User: What chemical problem does this site on bacterial 5-formyltetrahydrofolate cyclo-ligase pose for a nanobody?

The target is: MEADLSPVADKATWRKRLRQLRASPEQKVEQQIVAGLKAFLDQRAGLFLFYRAMRTEISLDALAEQLGWRRFATTRTPQSGVLTVHSSAGPMEQHPYGYAQPVAGAAEISIDRISVALVPGLAFDLKGNRLGQGVGYYDELLTRVPDDCLRVGVITDEFIFPELPTEPHDVSMTHIASESGVTAIGELPT

The starting nanobody is: QVQLVETGGGLVQAGGSLRLSCATSGFTISEFDMGWYRQAPGKERELVASIKDDGGTDYADSVKGRFTISRDNAKNTISLEMNSLKPDDTAVYYCNIIADTVELVVNWGQGTQVTVSS

Modelled complex:
Amino acid sequence: MEADLSPVADKATWRKRLRQLRASPEQKVEQQIVAGLKAFLDQRAGLFLFYRAMRTEISLDALAEQLGWRRFATTRTPQSGVLTVHSSAGPMEQHPYGYAQPVAGAAEISIDRISVALVPGLAFDLKGNRLGQGVGYYDELLTRVPDDCLRVGVITDEFIFPELPTEPHDVSMTHIASESGVTAIGELPT
Amino acid sequence: QVQLVETGGGLVQAGGSLRLSCATSGFTISEFDMGWYRQAPGKERELVASIKDDGGTDYADSVKGRFTISRDNAKNTISLEMNSLKPDDTAVYYCNIIADTVELVVNWGQGTQVTVSS
């Protein structure tokens, strides 16, 4: 049990444990996260990358409604290759898993236009490390964002840990957004 | 690169059997719940069998008792043994991760056609 939540335990052990604990977020918690993100993004220019949530993820659709869908880009999982990025204001289709994504053939947006990326994950730590699901799509996507892109992990407080297992080439977050607000790495409570 | 390759389909008489296989690459299936889906002409893709990372299985009512899902984590494969096949089982069969988050959304393979003649 202790090894499953220790920094020396491998990522697969951590993922298995965290998936068992995962639940759909409460609406109040989701609303608090959206409010904090809105306040954070109101100060910023440019295009924001976000994700279209499934049932167990924090939905950011209300954020896009409040700031305007044209301010956001999201991803499409192509038949082969890597995630592609498209305007969230363009045509959408229903994915067989029950979420909306850009239609096949939608115009691709260059990743270097993204000023803030809102990033999902199973967990984040106080140093900005992200533990993803282990498929690798977002890990690859994060290697392509501009160096000056703010990378904001979106999570509930209960999945923010002091330290997570890491690998040498993991891309770190610059901020974490939770129901406690949007906080720069290094300013998080210990 | 993430890939899913389904094989083992074909034409079979009602009452017959087939065994489907799904070879995966680009991720390690031992960490995920996996499933077999099917899509008949004009219908939506539906989950017919699932297998959890711990080995627990579940089946759609229409196939329960006739289909058996299994996994071989060492070979990064899942299989579907289909017995007592009915014409209503005619569909293209696909494997995939059971996705409940956007990070788990993986490309579908081309699928494998199963046709059950009466």
């Amino acid at each position: 049990m202790e090894a499953d939540l220790s920094p020396v335990a491998d990522k697969a052990t951590w993922r298995k444990r965290l998936r068992q604990l995962r639940a759909s977020p409460e609406q109040k918690v989701e609303q608090q996260i959206v409010a904090g993100l809105k306040a954070f993004l109101d100060q910023r220019a440019g295009l924001f990358l976000f994700y279209r949530a499934m049932r167990t993820e924090i939905s950011l659709d209300a954020l896009a409604e409040q700031l305007g869908w044209r301010r956001f880009a999201t991803t499409r999982t192509p038949q082969s290759g890597v995630l592609t990025v498209h305007s969230s204001a363009g045509p959408m289709e229903q994915h067989p898993y029950g979420y909306a994504q850009p239609v096949a053939g939608a115009a691709e947006i260059s990743i270097d236009r993204i000023s803030v990326a809102l990033v999902p994950g199973l967990a984040f730590d106080l140093k900005g490390n992200r533990l993803g699901q282990g498929v690798g799509y977002y890990d690859e996507l994060l290697t392509r964002v501009p160096d000056d892109c703010l990378r904001v992990g979106v999570i509930t407080d209960e999945f923010i840990f002091p330290e997570l297992p890491t690998e040498p080439h993991d891309v770190s977050m610059t901020h974490i957004a939770s129901e406690s607000g949007v906080t720069a790495i290094g300013e998080l409570p210990t | 690169q993430v890939q899913l390759v389904e094989t083992g389909g074909g034409l079979v008489q009602a009452g017959g059997s087939l065994r489907l296989s799904c070879a995966t690459s680009g991720f390690t299936i031992s960490e995920f719940d996996m499933g077999w889906y099917r899509q008949a002409p004009g219908k939506e893709r539906e989950l017919v069998a699932s297998i959890k990372d711990d080995g627990g299985t579940d089946y759609a009512d229409s196939v329960k008792g006739r289909f058996t899902i299994s996994r071989d984590n060492a070979k990064n494969t899942i299989s579907l043994e289909m017995n007592s096949l009915k014409p209503d089982d005619t569909a293209v069969y696909y494997c995939n991760i059971i996705a409940d988050t956007v990070e788990l959304v993986v490309n579908w393979g081309q699928g494998t056609q199963v046709t059950v003649s009466s």

Reply: The site mixes tyrosine rings with charged side chains and exposed loop backbone, so a binder must cover greasy surfaces without stranding polar groups. This one uses mainly its CDR3 loop, helped by CDR1. All structures and binding changes here come from a computational model, not from measurement. Numbering is sequential along each chain, with no antibody scheme. Replaced residues are the binder's, and the partners they touch are the target's.

User: The first trial pairs F32L in CDR1 with E103Q in CDR3. F32 rests against R19, Q133, G134 and V135, while E103 touches P120, Q133 and Y138 and forms a salt bridge with R130. Does this variant hold the target more tightly?

Reply: Seemingly not; its predicted grip loosens. L32 only grazes R19, and Q103 loses Y138 and trades the salt bridge for a hydrogen bond. Losing either the ring or the charge could explain it.

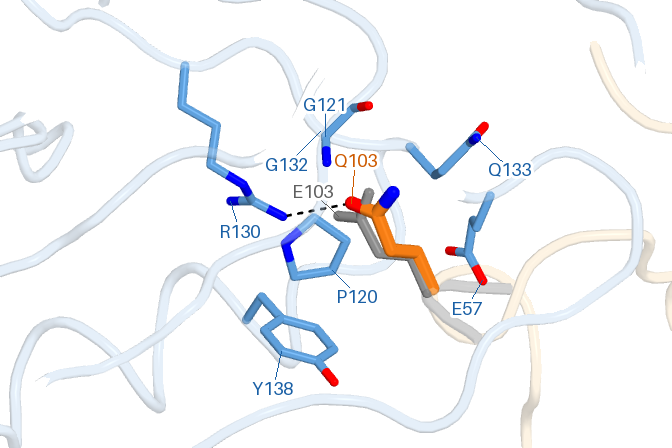
E103Q near target P120, R130 and Q133, with the old side chain gray, the new one orange and target residues blue. Only one of the repeated predictions is pictured each time, with dashes for its possible hydrogen bonds; the text goes by what most predictions agree on, which may be fewer bonds.

User: Briefly: F32R with E103D, at those same positions, and binding?

Reply: Greatly impairs it, by prediction, and no reliable bound arrangement emerges. Arginine may be repelled by the target's R19, and the shorter aspartate may struggle to reach R130.

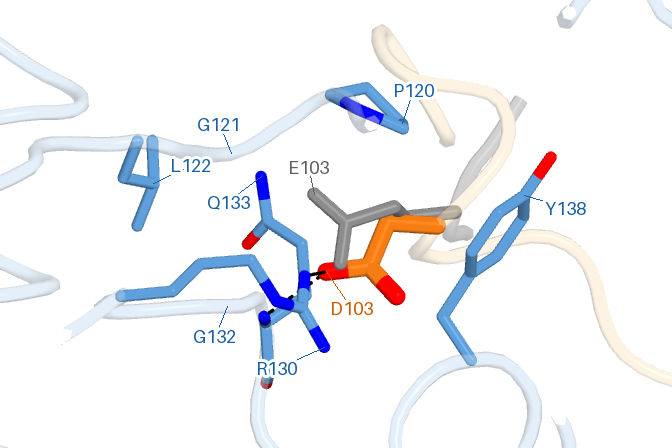
E103D near target R130, Q133 and Y138.

User: In CDR1, F27 just brushes G134, and F32 covers the patch from R19 to V135. What happens to binding with F27I and F32E?

Reply: It likely falls sharply, and the model cannot place the binder with confidence. Removing both rings may cost surface coverage and loop support.

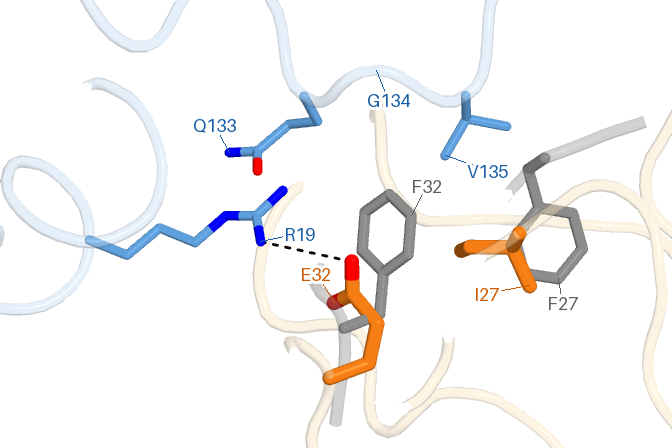
F27I and F32E near target R19, G134 and V135.

User: Also in CDR1, G26 skims V135, while E31 touches A12, pairs with R15 and makes a backbone hydrogen bond to R19. What's the effect of G26H with E31Q?

Reply: Negative, as predicted. H26 finds no lasting partner, and Q31 keeps A12 and R19 but loses the salt bridge. The missing charge or the loss of glycine's flexibility may be responsible.

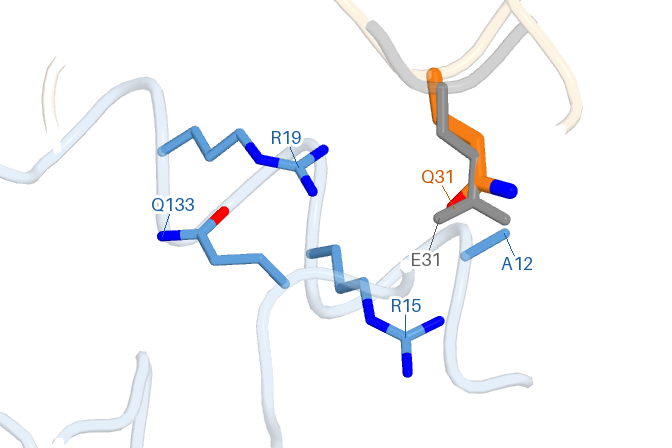
E31Q near target A12, R15 and R19.

User: E31S changes that same glutamate, and A99M enlarges a CDR3 alanine lying against Y97. Does this variant hold on more tightly?

Reply: Seemingly not; its predicted grip loosens greatly. With no trustworthy placement, contacts cannot explain it, though methionine might crowd the loop.

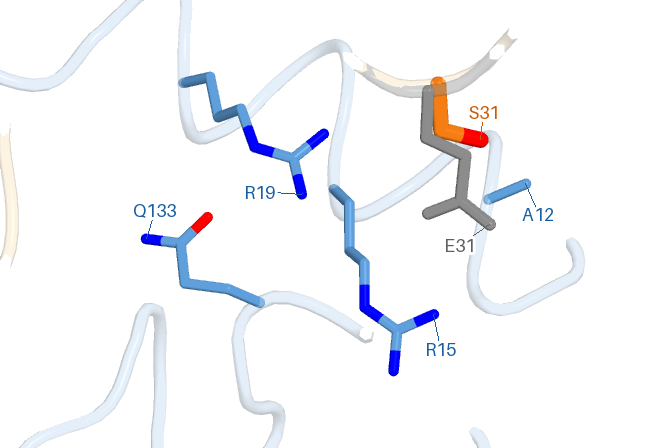
E31S near target A12, R15 and R19.

User: In CDR3, V102 nestles against Y51, E57 and Y99, with its backbone bonded to E57, and L104 touches Q133. Briefly: V102S with L104I, and binding?

Reply: Impairs it, in the model. I104 adds V135, and S102 adds a hydrogen bond to E57 but leaves both tyrosines. A polar bond is probably poor compensation for that hydrophobic contact.

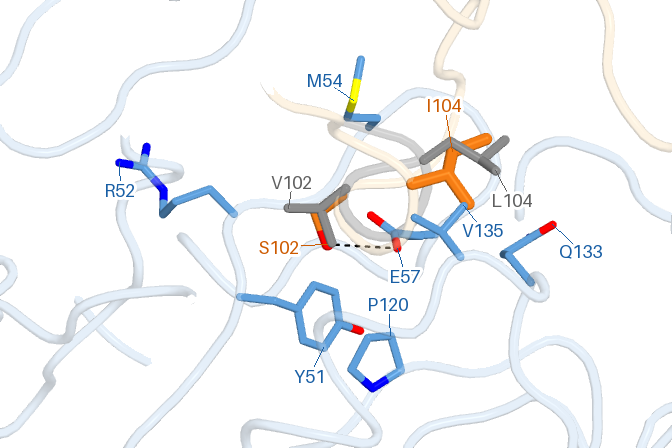
V102S and L104I near target Y51, E57, Q133 and V135.

User: What happens with V102P at that tyrosine-lined spot, plus K52T at a CDR2 position with no consistent target contact?

Reply: Binding likely drops steeply, and the modelled complex becomes uncertain. Proline lacks a backbone NH and restricts the chain, which could disrupt the bond to E57.

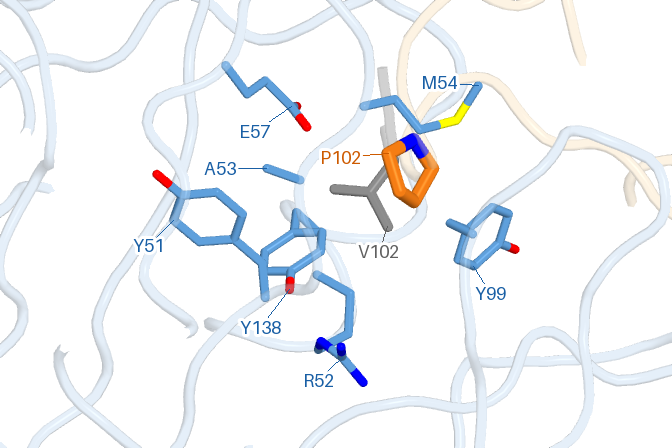
V102P near target Y51, E57 and Y99.

User: V102I changes the same valine, and V105A changes another in CDR3 that touches T77, H95, Y97 and Y99. Their effect?

Reply: Positive, by prediction, so both replacements enter the running best. I102 keeps valine's partners and reaches P120, while A105 retains only Y97 and Y99. The binder's D100 gains backbone-to-backbone bonds with the target's R55 and T56, although E31 loses its salt bridge. A fuller pocket and a smaller neighbor may seat the loop better, but their contributions cannot be separated.

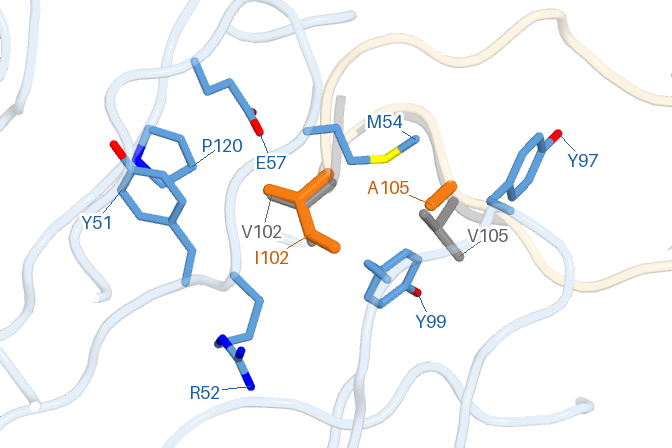
V102I and V105A near target Y51, Y97, Y99 and P120.

User: F32 now touches R19 and V135, and T101 in CDR3 leans on E57. Does F32Y with T101S hold on more tightly?

Reply: Seemingly yes, by prediction, and both replacements join the running best. Y32 keeps the ring contacts and hydrogen-bonds to the backbone of Q133. S101 hydrogen-bonds to E57 and touches Q133, and the binder's A105 gains a backbone bond to T77. Adding polar bonds while preserving the ring plausibly explains the gain.

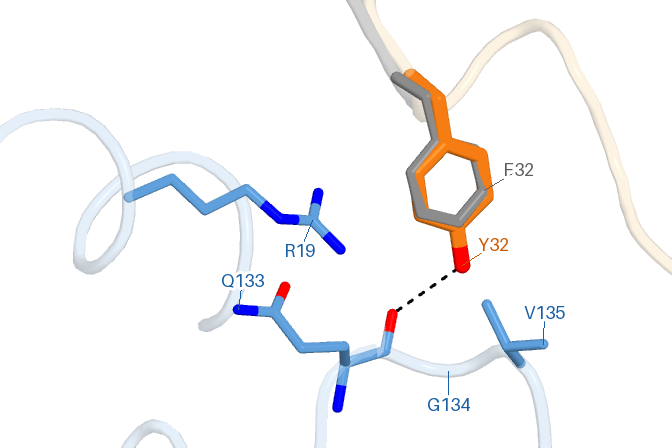
F32Y near target R19, Q133 and V135.

User: Y32R replaces that tyrosine, and A105N replaces the alanine beside T77, Y97 and Y99. Briefly: this pair and binding?

Reply: Predicted to impair it. R32 still bonds to Q133 but brings positive charge close to R19. N105 bonds to the target's T77, Y99 and Q101, yet leaves Y97, and the binder's D100 loses its backbone pairing. Repulsion or a shifted loop may outweigh the new bonds.

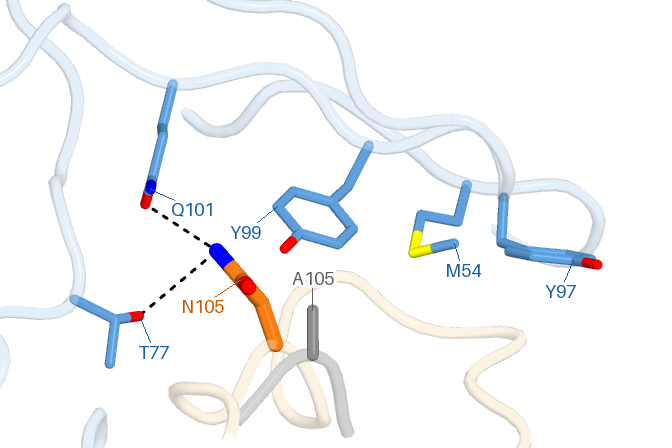
A105N near target T77, Y97, Y99 and Q101.

User: In CDR3, I97 bonds through its backbone to the target's Y97. D100 pairs with the backbone of R55 and T56 and forms a salt bridge with R55. What happens with I97T and D100N?

Reply: Binding likely goes down. T97 adds a hydrogen bond to Y97, but N100 keeps only T56, losing both links to R55. That anchor probably matters more than the added bond.

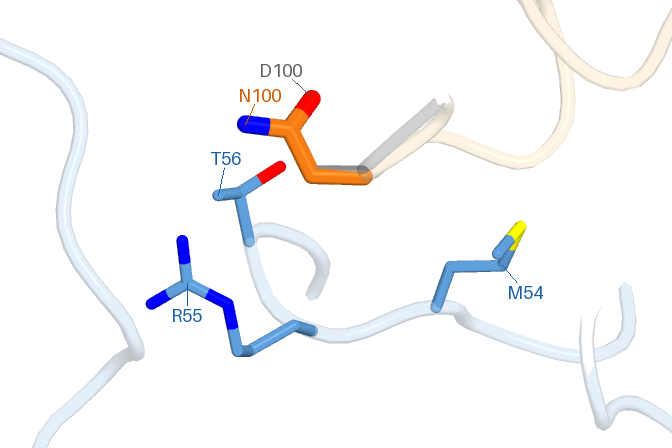
D100N near target R55 and T56.

User: I102 sits among Y51, E57, Y99 and P120. N107, late in CDR3, touches Q79 and bonds to its backbone and to Y137. The effect of I102F with N107T?

Reply: Negative, in the model. F102 reaches R52 and Y138 but gives up P120, and the binder's S101 loses its bond to E57. T107 bonds to the P78 backbone in place of Q79 and Y137. The ring may be too bulky, or threonine too short.

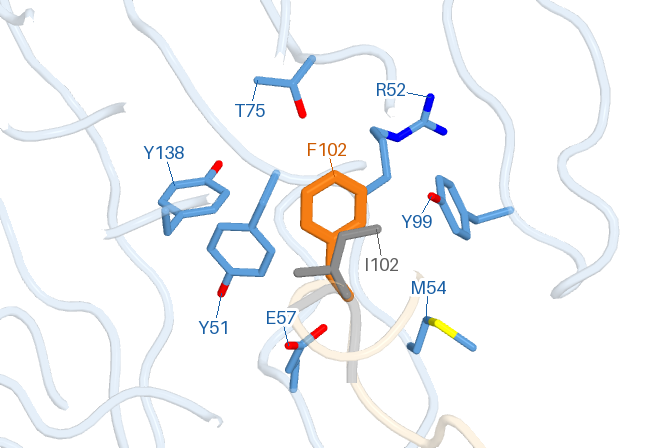
I102F near target Y51, R52, Y99 and Y138.

User: A99 lies against M54 and Y97, and D100 grips R55 and T56. Does A99V with D100H hold on more tightly?

Reply: Seemingly not; the predicted grip is much looser. V99 keeps the same partners, but H100 merely rests against R55, without the salt bridge or backbone bonds. Losing that network is the likelier cause.

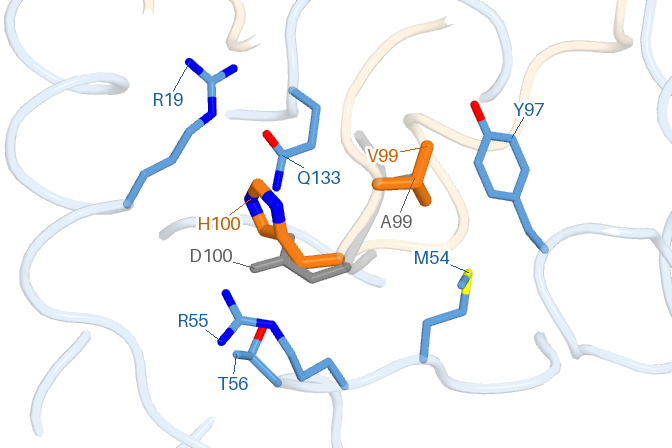
A99V and D100H near target M54, R55, T56 and Y97.

User: Y32 bonds to the Q133 backbone, and S101 bonds to E57. Briefly: Y32F with S101H, and binding?

Reply: Severely impairs it, by prediction. Both hydrogen bonds disappear, though F32 still touches R19 and V135, and H101 touches E57 and Q133. Bonds elsewhere in CDR3 also vanish, suggesting that histidine displaces the loop.

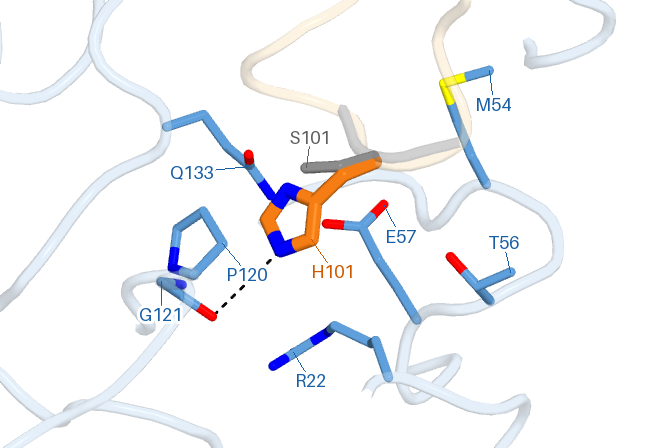
S101H near target E57 and Q133.

User: S101Y replaces that serine beside E57 and Q133, and I102V shortens the side chain touching P120. What happens to binding?

Reply: It likely goes far down. Y101 spreads across R19, R22, E57, L122 and Q133, but the hydrogen bond to E57 is gone. V102 loses P120, and the binder's D100 loses its backbone pairing. Bulk at 101 may add contact while unseating its neighbors.

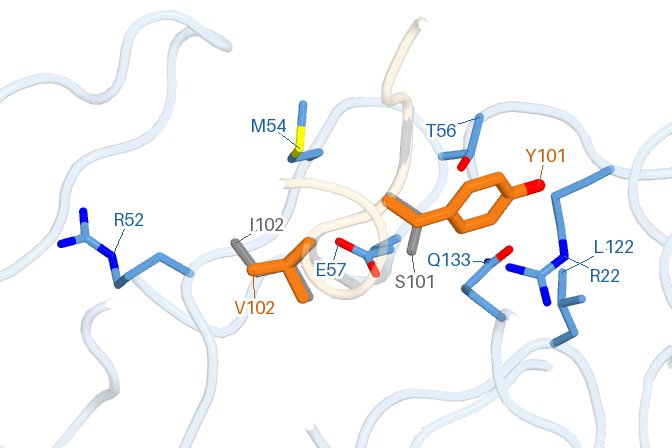
S101Y and I102V near target R22, E57, L122 and Q133.

User: A105 contacts T77, Y97 and Y99, while N107 bridges Q79 and Y137. What's the effect of A105L with N107S?

Reply: Negative, as computed. L105 touches M54 and Y99 but loses T77 and Y97, and S107 bonds to the P78 backbone, dropping Y137. The binder's D100 again loses its backbone pairing, so a larger residue at 105 may shift the loop.

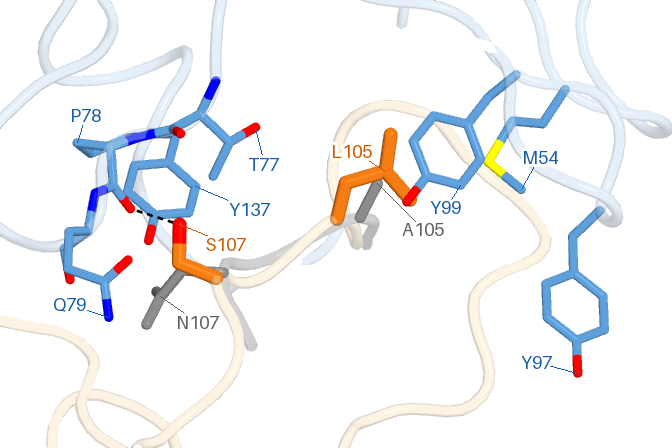
A105L and N107S near target M54, Q79, Y99 and Y137.

User: D100E lengthens the acid that holds R55 and T56, and I102V trims the isoleucine next to P120. Does this variant hold on more tightly?

Reply: Seemingly not; its modelled grip loosens. E100 keeps the salt bridge but loses the backbone bond with R55, and V102 no longer reaches P120. Side-chain length may matter at either position.

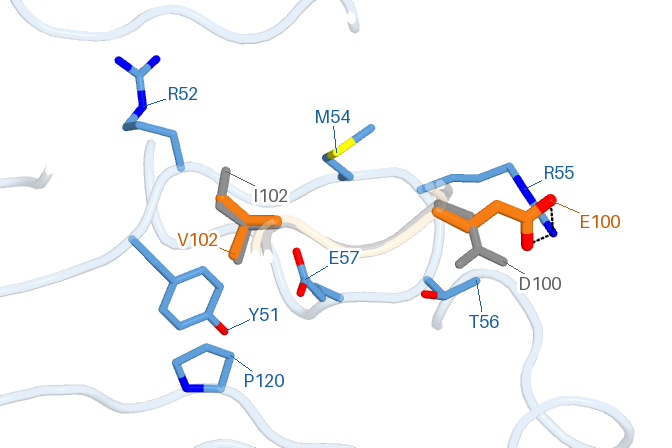
D100E and I102V near target R55, T56 and P120.

User: Which design comes out best overall?

Reply: The one carrying F32Y, T101S, V102I and V105A. It is predicted to bind far better than the start, with a confidently modelled interface.

Its sequence is: QVQLVETGGGLVQAGGSLRLSCATSGFTISEYDMGWYRQAPGKERELVASIKDDGGTDYADSVKGRFTISRDNAKNTISLEMNSLKPDDTAVYYCNIIADSIELAVNWGQGTQVTVSS

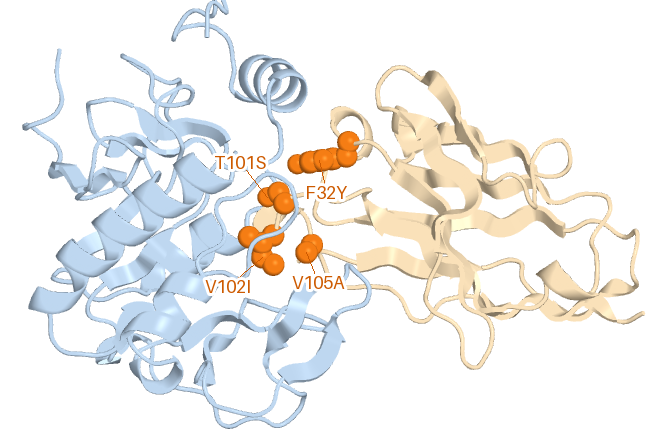
The final complex, with the target pale blue, the binder pale orange and side chains that differ from the start as orange spheres.

User: So what does this target want from a binder?

Reply: The predictions favor a closely seated CDR3, though paired replacements make each preference an inference. On the binder, that means aspartate at 100 for the target's R55 and T56, a small hydroxyl at 101 for E57, and isoleucine at 102 among Y51, Y99 and P120. They also favor glutamate at 103 for R130, alanine at 105 against Y97 and Y99, and asparagine at 107 bridging Q79 and Y137. In CDR1, tyrosine at 32 covers R19 and V135 while bonding to the Q133 backbone.

They argue against charge at 32, rings at 101, a polar residue, proline or phenylalanine at 102, and larger side chains at 105. Above all, they disfavor extra contacts that cost the loop its backbone pairing with the target.